# Substitutions in a minibinder against a bacterial OB-fold protein

The target was a bacterial OB-fold nucleic acid binding domain-containing protein, and the starting design was a 65-residue minibinder.

Target sequence: MSTKSLSVFTAITGAVLFTMTLPATAHHSIALQFDMTKTVSIEGTITGLEWRNPHAWLTVEAPNEAGEMELWQVEFGSANSLIRRGWRPDDLPVGTGIEVHGLPARDGSRTIDGEEVILSNGKTLLDGSAPGDR

Starting binder sequence: PNPGLYSEEDRRGVDAMEQRVGDDFNAASDNASSPEEKKQAMDTDLAGMDRVLAIEREHIEEAAQ

The predicted pose of the binder on its target:
Amino acid sequence: MSTKSLSVFTAITGAVLFTMTLPATAHHSIALQFDMTKTVSIEGTITGLEWRNPHAWLTVEAPNEAGEMELWQVEFGSANSLIRRGWRPDDLPVGTGIEVHGLPARDGSRTIDGEEVILSNGKTLLDGSAPGDR
Amino acid sequence: PNPGLYSEEDRRGVDAMEQRVGDDFNAASDNASSPEEKKQAMDTDLAGMDRVLAIEREHIEEAAQ
């Protein structure tokens, strides 16, 4: 007598349903990771720059309301897209005073999707990438 | 890069060149073992992007004639 085939059919059916995650639900992660209805602003000091594709990152140390220093991560577009917008790595040395405006992380982490940087010398740098361009 | 300012064929060429410049930069930066080598990778990327932008500007100027 052969084995029962009912559990095999059930497993196949279950696997098919599980593997049919639609591509339409896999869109650009900015709206999933960042709250596009809000803004956040921090003022602090550059402590690091990661100049790369597909995303550049700034690390910024800024005080909280209690005066404790906190480390923020700020995501931008690609290094090469930033170059197109007039960004240069030499504008962003460690120790530079900076104000950052952008989108806050939905998970409450100290991560910003950066939209604007204002340097202490008054220079403003914009990352105008649309969410779909990232 | 700049949709509608020059032909789609030339835009694809600029995009491909820019992608190669970015990929070469990431490889050079990842292989850099010192701050000096990272700066050299960044300077090379800036020079490559200067060439990309110059070619794009030429396409835009030709399309505007």

All structures and outcomes here were computed, and none was confirmed by experiment.

The binder met the target with two helices. On helix 1, F25 lay against target W51, G22 and N26 hydrogen-bonded to target N53, and D30 formed a salt bridge with target R52, all along one target loop. On helix 2, M42, L46 and M49 covered a patch made of target W51, N80, I83, R88 and P89. Both helices converged on target R84, which paired with binder E18 and E56 and rested against binder L53.

Each trial was made from, and compared with, the best design so far, called the reference.

## Trial 1: P1E and E18R

Together, P1E and E18R were predicted to be severely damaging and were discarded. Binder P1 had no lasting contact with the target, whereas E18 had formed a salt bridge with target R84. The variant could not be placed reliably. Setting arginine against arginine was the likelier cause, although the substitutions were not tested separately.

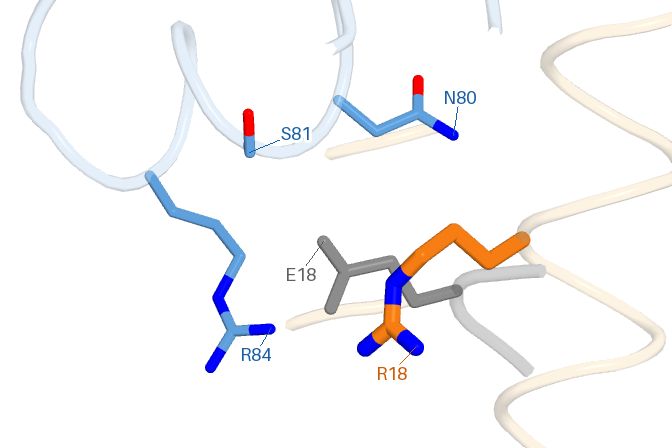
Binder E18R near target N80, S81 and R84, with the old side chain in gray, the new one in orange and target residues in blue. Throughout, dashed lines are the polar contacts of just the one model drawn; the text follows the consensus of the predictions, so the two can differ.

## Trial 2: L53Q

L53Q was predicted to be tolerated, with no clear gain, so the reference stood. Glutamine lay against target R84 as leucine had. Elsewhere, binder N26 added a hydrogen bond to target N53, and binder M49 reached target R84. A neutral polar side chain could apparently do the leucine's job.

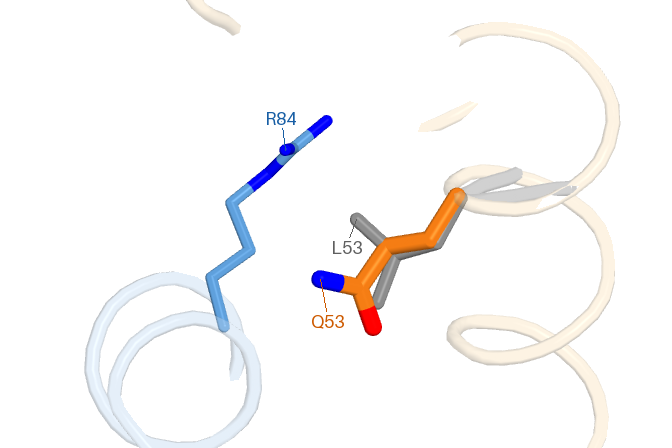
Binder L53Q beside target R84, with the old binder laid onto the new pose.

## Trial 3: N26V and D45R

With N26V and D45R, predicted binding was far weaker, and neither was kept. No reliable pose emerged. Valine lacked the amide of binder N26, which had hydrogen-bonded to the backbone of target N53. Arginine brought bulk and a reversed charge where binder D45 had only grazed target W51, N80 and I83. Either change could have been responsible.

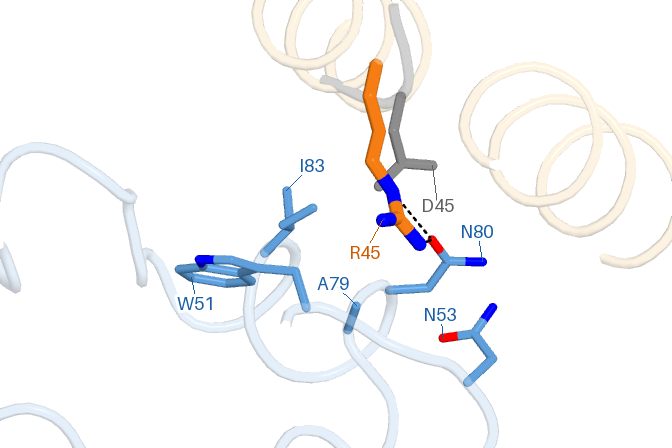
Binder D45R among target W51, N53, A79, N80 and I83.

## Trial 4: N2D

N2D left predicted affinity essentially unchanged and was not adopted. Neither asparagine nor aspartate at this binder loop position touched the target consistently, which probably explains why the added charge mattered so little.

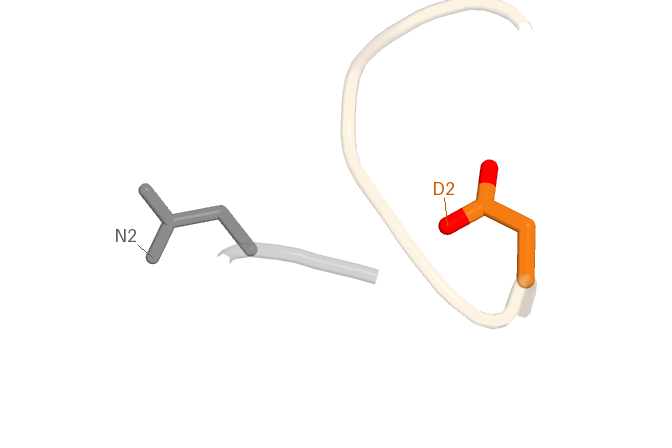
Binder N2D, with the old binder laid onto the new pose and no target residue near enough to draw.

## Trial 5: M42A and L46N

The pair M42A and L46N was computed to be highly unfavorable and was dropped. On helix 2, M42 had contacted target W51 and P89, and L46 had contacted target I83, R88 and P89. The variant had no dependable placement. Shortening one side chain and making the other polar plausibly stripped the cover from this largely hydrophobic patch, though their separate shares were unresolved.

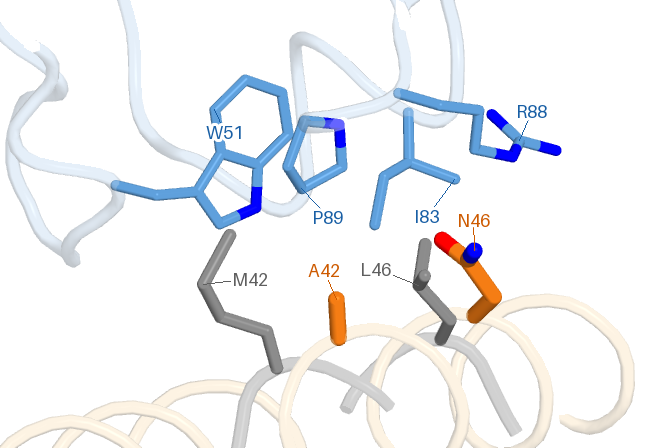
Binder M42A and L46N with target W51, I83, R88 and P89.

## Trial 6: E18Q and M49A

After E18Q and M49A, the modelled interface deteriorated sharply, and the reference was retained. Glutamine lacked the charge that binder E18 had offered target R84, and alanine lacked the reach of binder M49 toward target N80 and I83. Either loss, or both, may explain why the complex became uncertain.

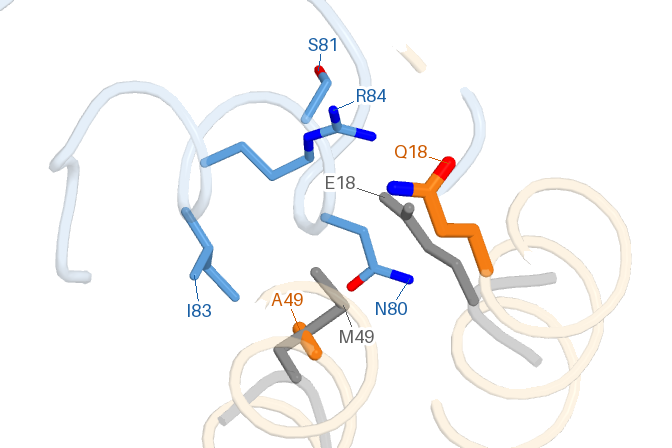
Binder E18Q and M49A with target N80, S81, I83 and R84.

## Trial 7: D30Q and L53W

Combining D30Q with L53W gave much lower predicted affinity, and both were set aside. The first removed the charge behind the salt bridge to target R52, while the second put a bulky ring where leucine had met target R84. With no trustworthy pose and neither substitution tested alone, lost attraction could not be told from crowding.

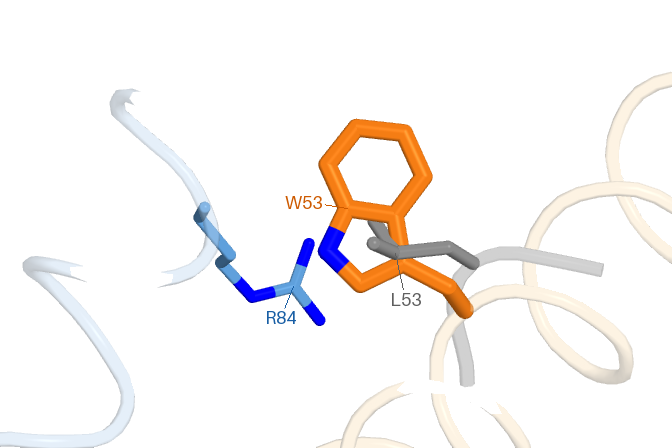
Binder L53W next to target R84.

## Trial 8: L46D

L46D was predicted to be very damaging and was rejected. The binder's leucine had nestled against target I83, R88 and P89, and with aspartate no convincing complex formed. Despite the nearby arginine, the site seemed to need nonpolar contact, probably because a short carboxylate is costly to withdraw from water.

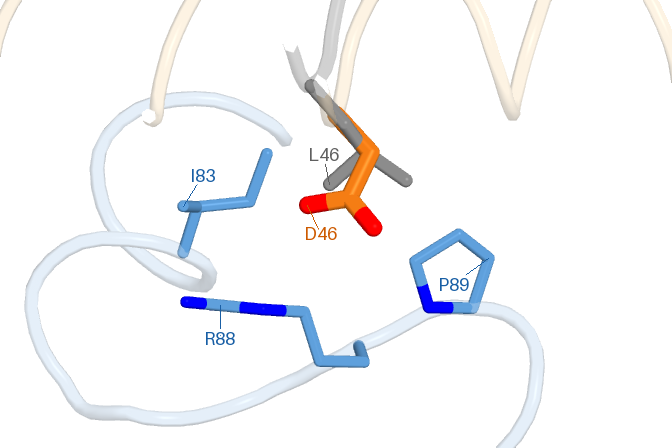
Binder L46D facing target I83, R88 and P89.

## Trial 9: L53E

Predicted binding was weaker with L53E, so leucine stayed. Leucine had leaned on target R84, and glutamate might have paired with that arginine, but the variant's pose was uncertain. Since the similarly shaped glutamine had been tolerated, charge was the likely problem, perhaps because binder E18 and E56 already flanked the same arginine.

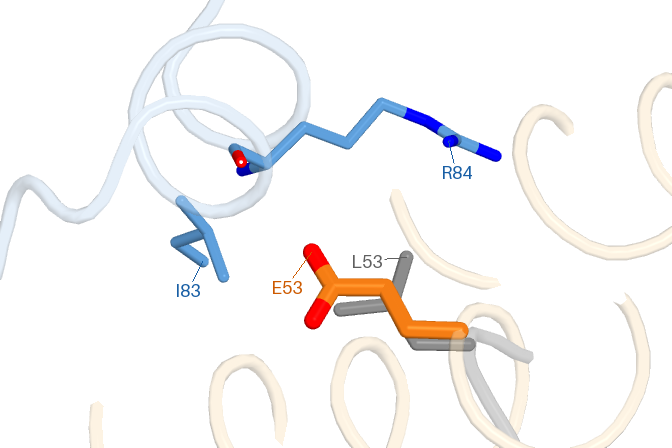
Binder L53E near target I83 and R84, with the variant laid onto the earlier design's pose.

## Trial 10: F25D

F25D was predicted to be advantageous, and the variant became the reference. Phenylalanine had rested on target W51, whereas aspartate only brushed target W51, R52, N53 and A79. Elsewhere, binder E18 gained a backbone hydrogen bond to target N80 and binder K39 a salt bridge to target D90, although binder D43 also came near that like charge. The local contacts did not explain the gain, which may have come from a shift in how the binder sat.

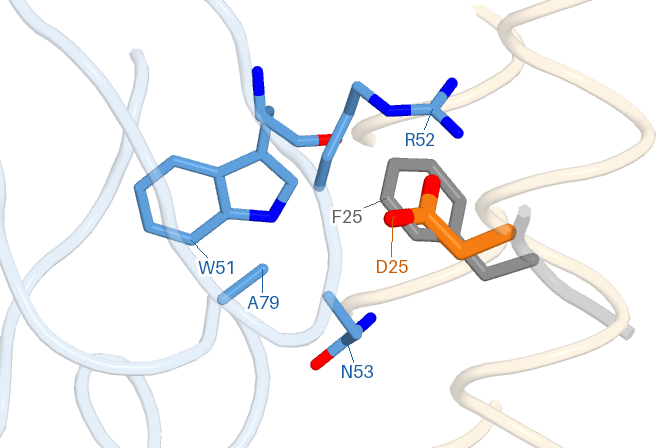
Binder F25D with target W51, R52, N53 and A79.

## Trial 11: E56S

E56S was computed to be strongly unfavorable and was not carried forward. The glutamate on helix 2 had formed a salt bridge with target R84, while serine made no persistent target contact. The size of the loss suggested that this charge pair was an important anchor.

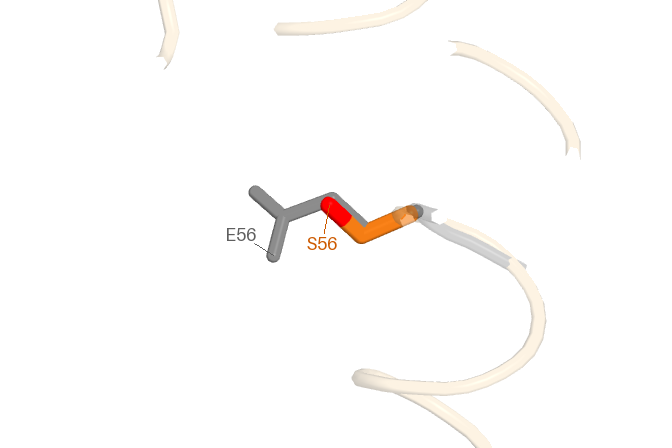
Binder E56S, with the old binder laid onto the new pose and no target residue within drawing range.

## Trial 12: L53M

With L53M the modelled interface improved, and the substitution joined F25D in the reference. Methionine kept the contact with target R84, and binder M49 now touched that residue too. The same added contact had accompanied L53Q without benefit, so the gain more plausibly reflected how a flexible, nonpolar side chain fitted along the arginine.

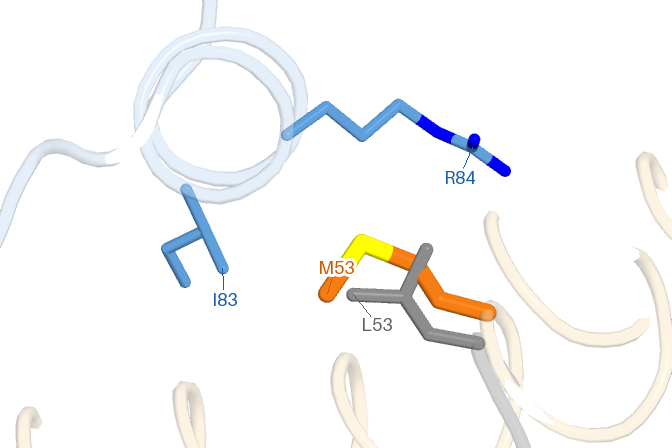
Binder L53M alongside target I83 and R84.

## Trial 13: D45Y

Predicted affinity was lower with D45Y, and the reference was unchanged. In the reference, binder D45 hydrogen-bonded to target W51. Tyrosine instead lay against target W51, A79 and I83, with hydrogen bonds to the backbone of target A79 and N80 and to the latter's side chain. However, binder N26 lost its packing against target N53, and binder K39 and D43 both left target D90, ending a salt bridge and a repulsion. The losses elsewhere may have outweighed the richer local contacts.

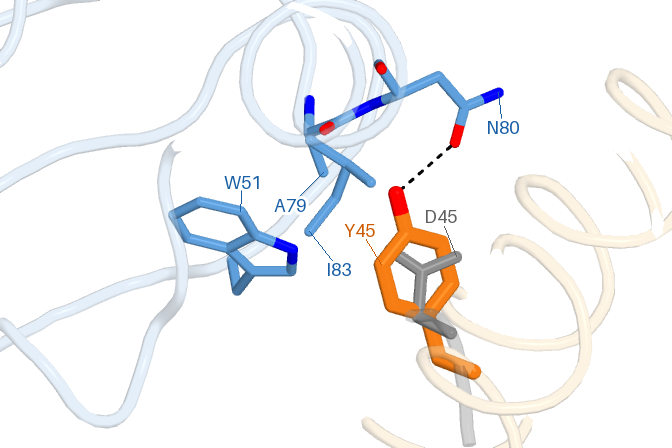
Binder D45Y with target W51, A79, N80 and I83.

## Trial 14: M42V

M42V was computed to be unfavorable, and methionine was kept. Both side chains touched target W51 and P89, so the contacts alone gave no explanation. The shorter, β-branched valine may have filled the space less well or suited helix 2 less.

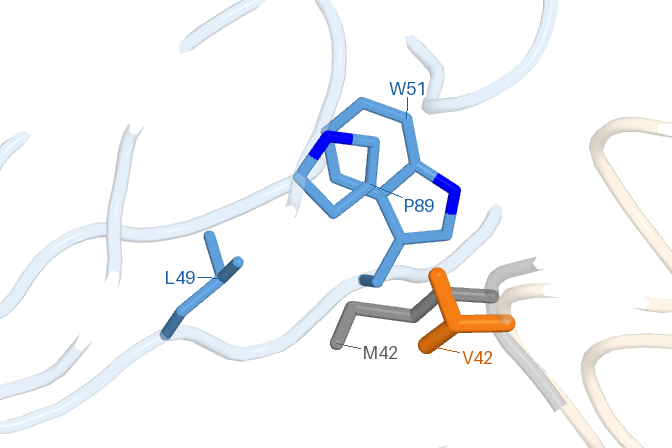
Binder M42V with target L49, W51 and P89.

## Trial 15: V14T

V14T made predicted binding much weaker and was discarded. Binder V14, on helix 1, had only skimmed target R84, yet the variant could not be positioned with confidence. So slight a contact did not account for the loss. Possibly the new hydroxyl disturbed nonpolar packing within the binder.

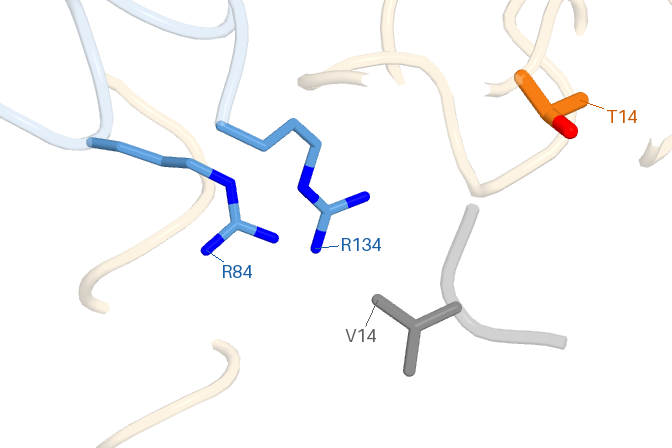
Binder V14T near target R84 and R134, with the variant laid onto the earlier design's pose.

## Trial 16: V14E

V14E was predicted to be highly damaging, and valine remained. Although valine had been at the fringe of target R84, an acid in its place yielded no credible pose. Taken with V14T, this suggested that binder position 14 needed a nonpolar side chain, perhaps to support neighbors that engage the target.

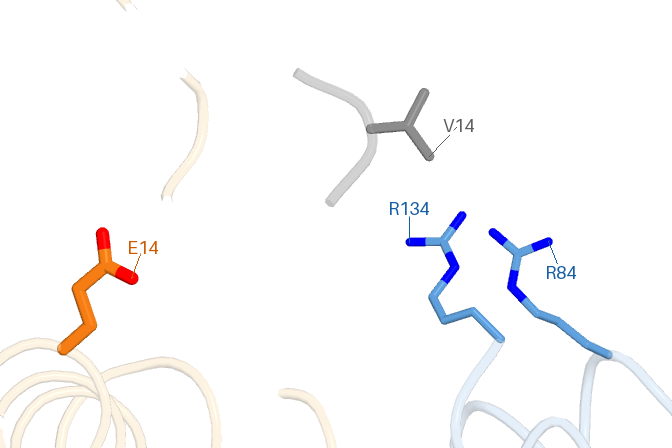
Binder V14E near target R84 and R134, with the variant superposed on the earlier design's pose.

## Trial 17: D25W and D45Y

With D25W and D45Y, predicted binding was stronger, and both entered the reference. Where binder D25 had made only glancing contacts, tryptophan packed against target W51 and hydrogen-bonded to its backbone. Binder Y45 gave up the aspartate's bond to target W51, lay against target A79 and I83, and hydrogen-bonded to target A79 and N80. Binder K39 and D43 left target D90, and binder M49 left target R84.

D45Y alone had been unfavorable against the same reference, so adding D25W reversed the result. This time binder N26 kept its packing on target N53, suggesting that tryptophan held helix 1 against the target loop. D25W was not tested without the tyrosine.

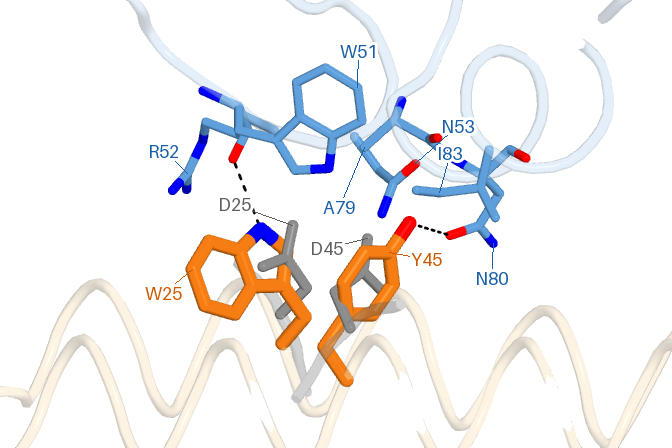
Binder D25W and D45Y with target W51, R52, N53, A79, N80 and I83.

## Trial 18: M49R

The modelled interface deteriorated greatly with M49R, which was rejected. Arginine preserved the methionine's contacts with target N80 and I83 and added a hydrogen bond to the backbone of target N80, but it put a positive charge near target R84. Binder G22 lost its hydrogen bond to target N53, binder N26 its packing there, and binder M53 its contact with target R84. Repulsion probably unsettled both helices.

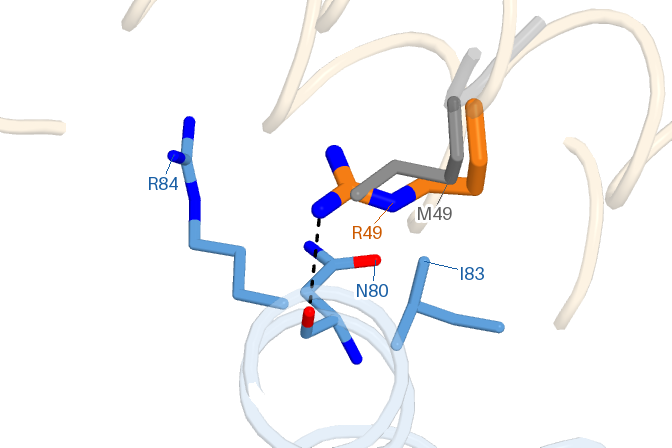
Binder M49R with target N80, I83 and R84.

## Trial 19: E56F

Predicted affinity was far lower with E56F, and glutamate was retained. Phenylalanine touched target R84 but could not form the salt bridge, and binder E18 no longer packed against that arginine. A new salt bridge from binder D50 to target R88 did not compensate. As with E56S, the missing negative charge seemed decisive.

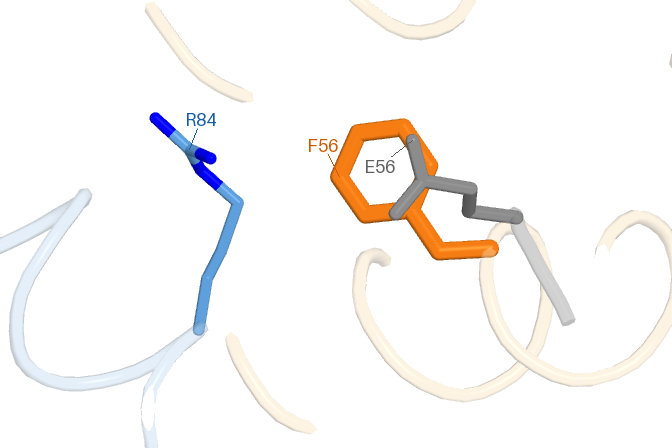
Binder E56F beside target R84, with the old binder laid onto the new pose.

## The final design

The best design overall came from trial 17. It differed from the start by F25W, D45Y and L53M, and its predicted binding was far stronger, with a confidently modelled interface.

Final binder sequence: PNPGLYSEEDRRGVDAMEQRVGDDWNAASDNASSPEEKKQAMDTYLAGMDRVMAIEREHIEEAAQ

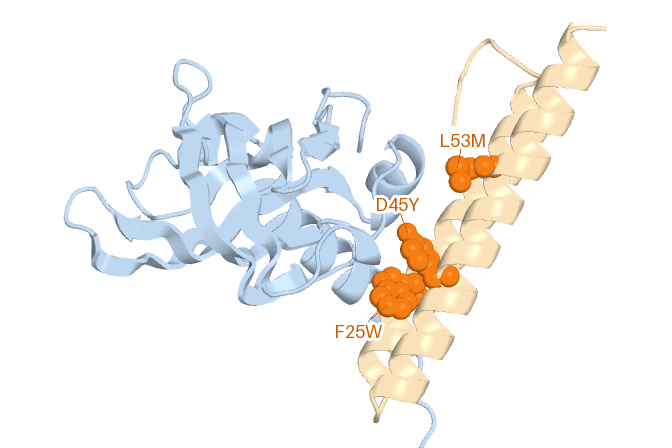
The whole final complex, with the target in pale blue, the binder in pale orange and the side chains changed by F25W, D45Y and L53M as orange spheres.

## What this target wants from a binder

The predictions favored surrounding target R84 with glutamates at binder positions 18 and 56 and an uncharged side chain at 53, where methionine did best. The evidence for E56 was direct, whereas E18 was changed only in pairs. A further acid at binder position 53 or an arginine at 49 was unfavorable.

Over target W51, I83 and P89, the predictions favored the nonpolar side chains of binder M42, L46 and M49, along with W25 and Y45, aromatic residues that can also hydrogen-bond to the target backbone. Aromatic character alone was insufficient: aspartate outperformed phenylalanine at binder position 25, and Y45 was favored only in the company of W25. Binder G22, N26 and D30 held the loop at target R52 and N53, though their individual importance was not isolated.

The changes to avoid, by these predictions, were removing the charge at binder position 56, putting an acid at 46, shortening 42 and making 14 polar, even though that valine hardly met the target.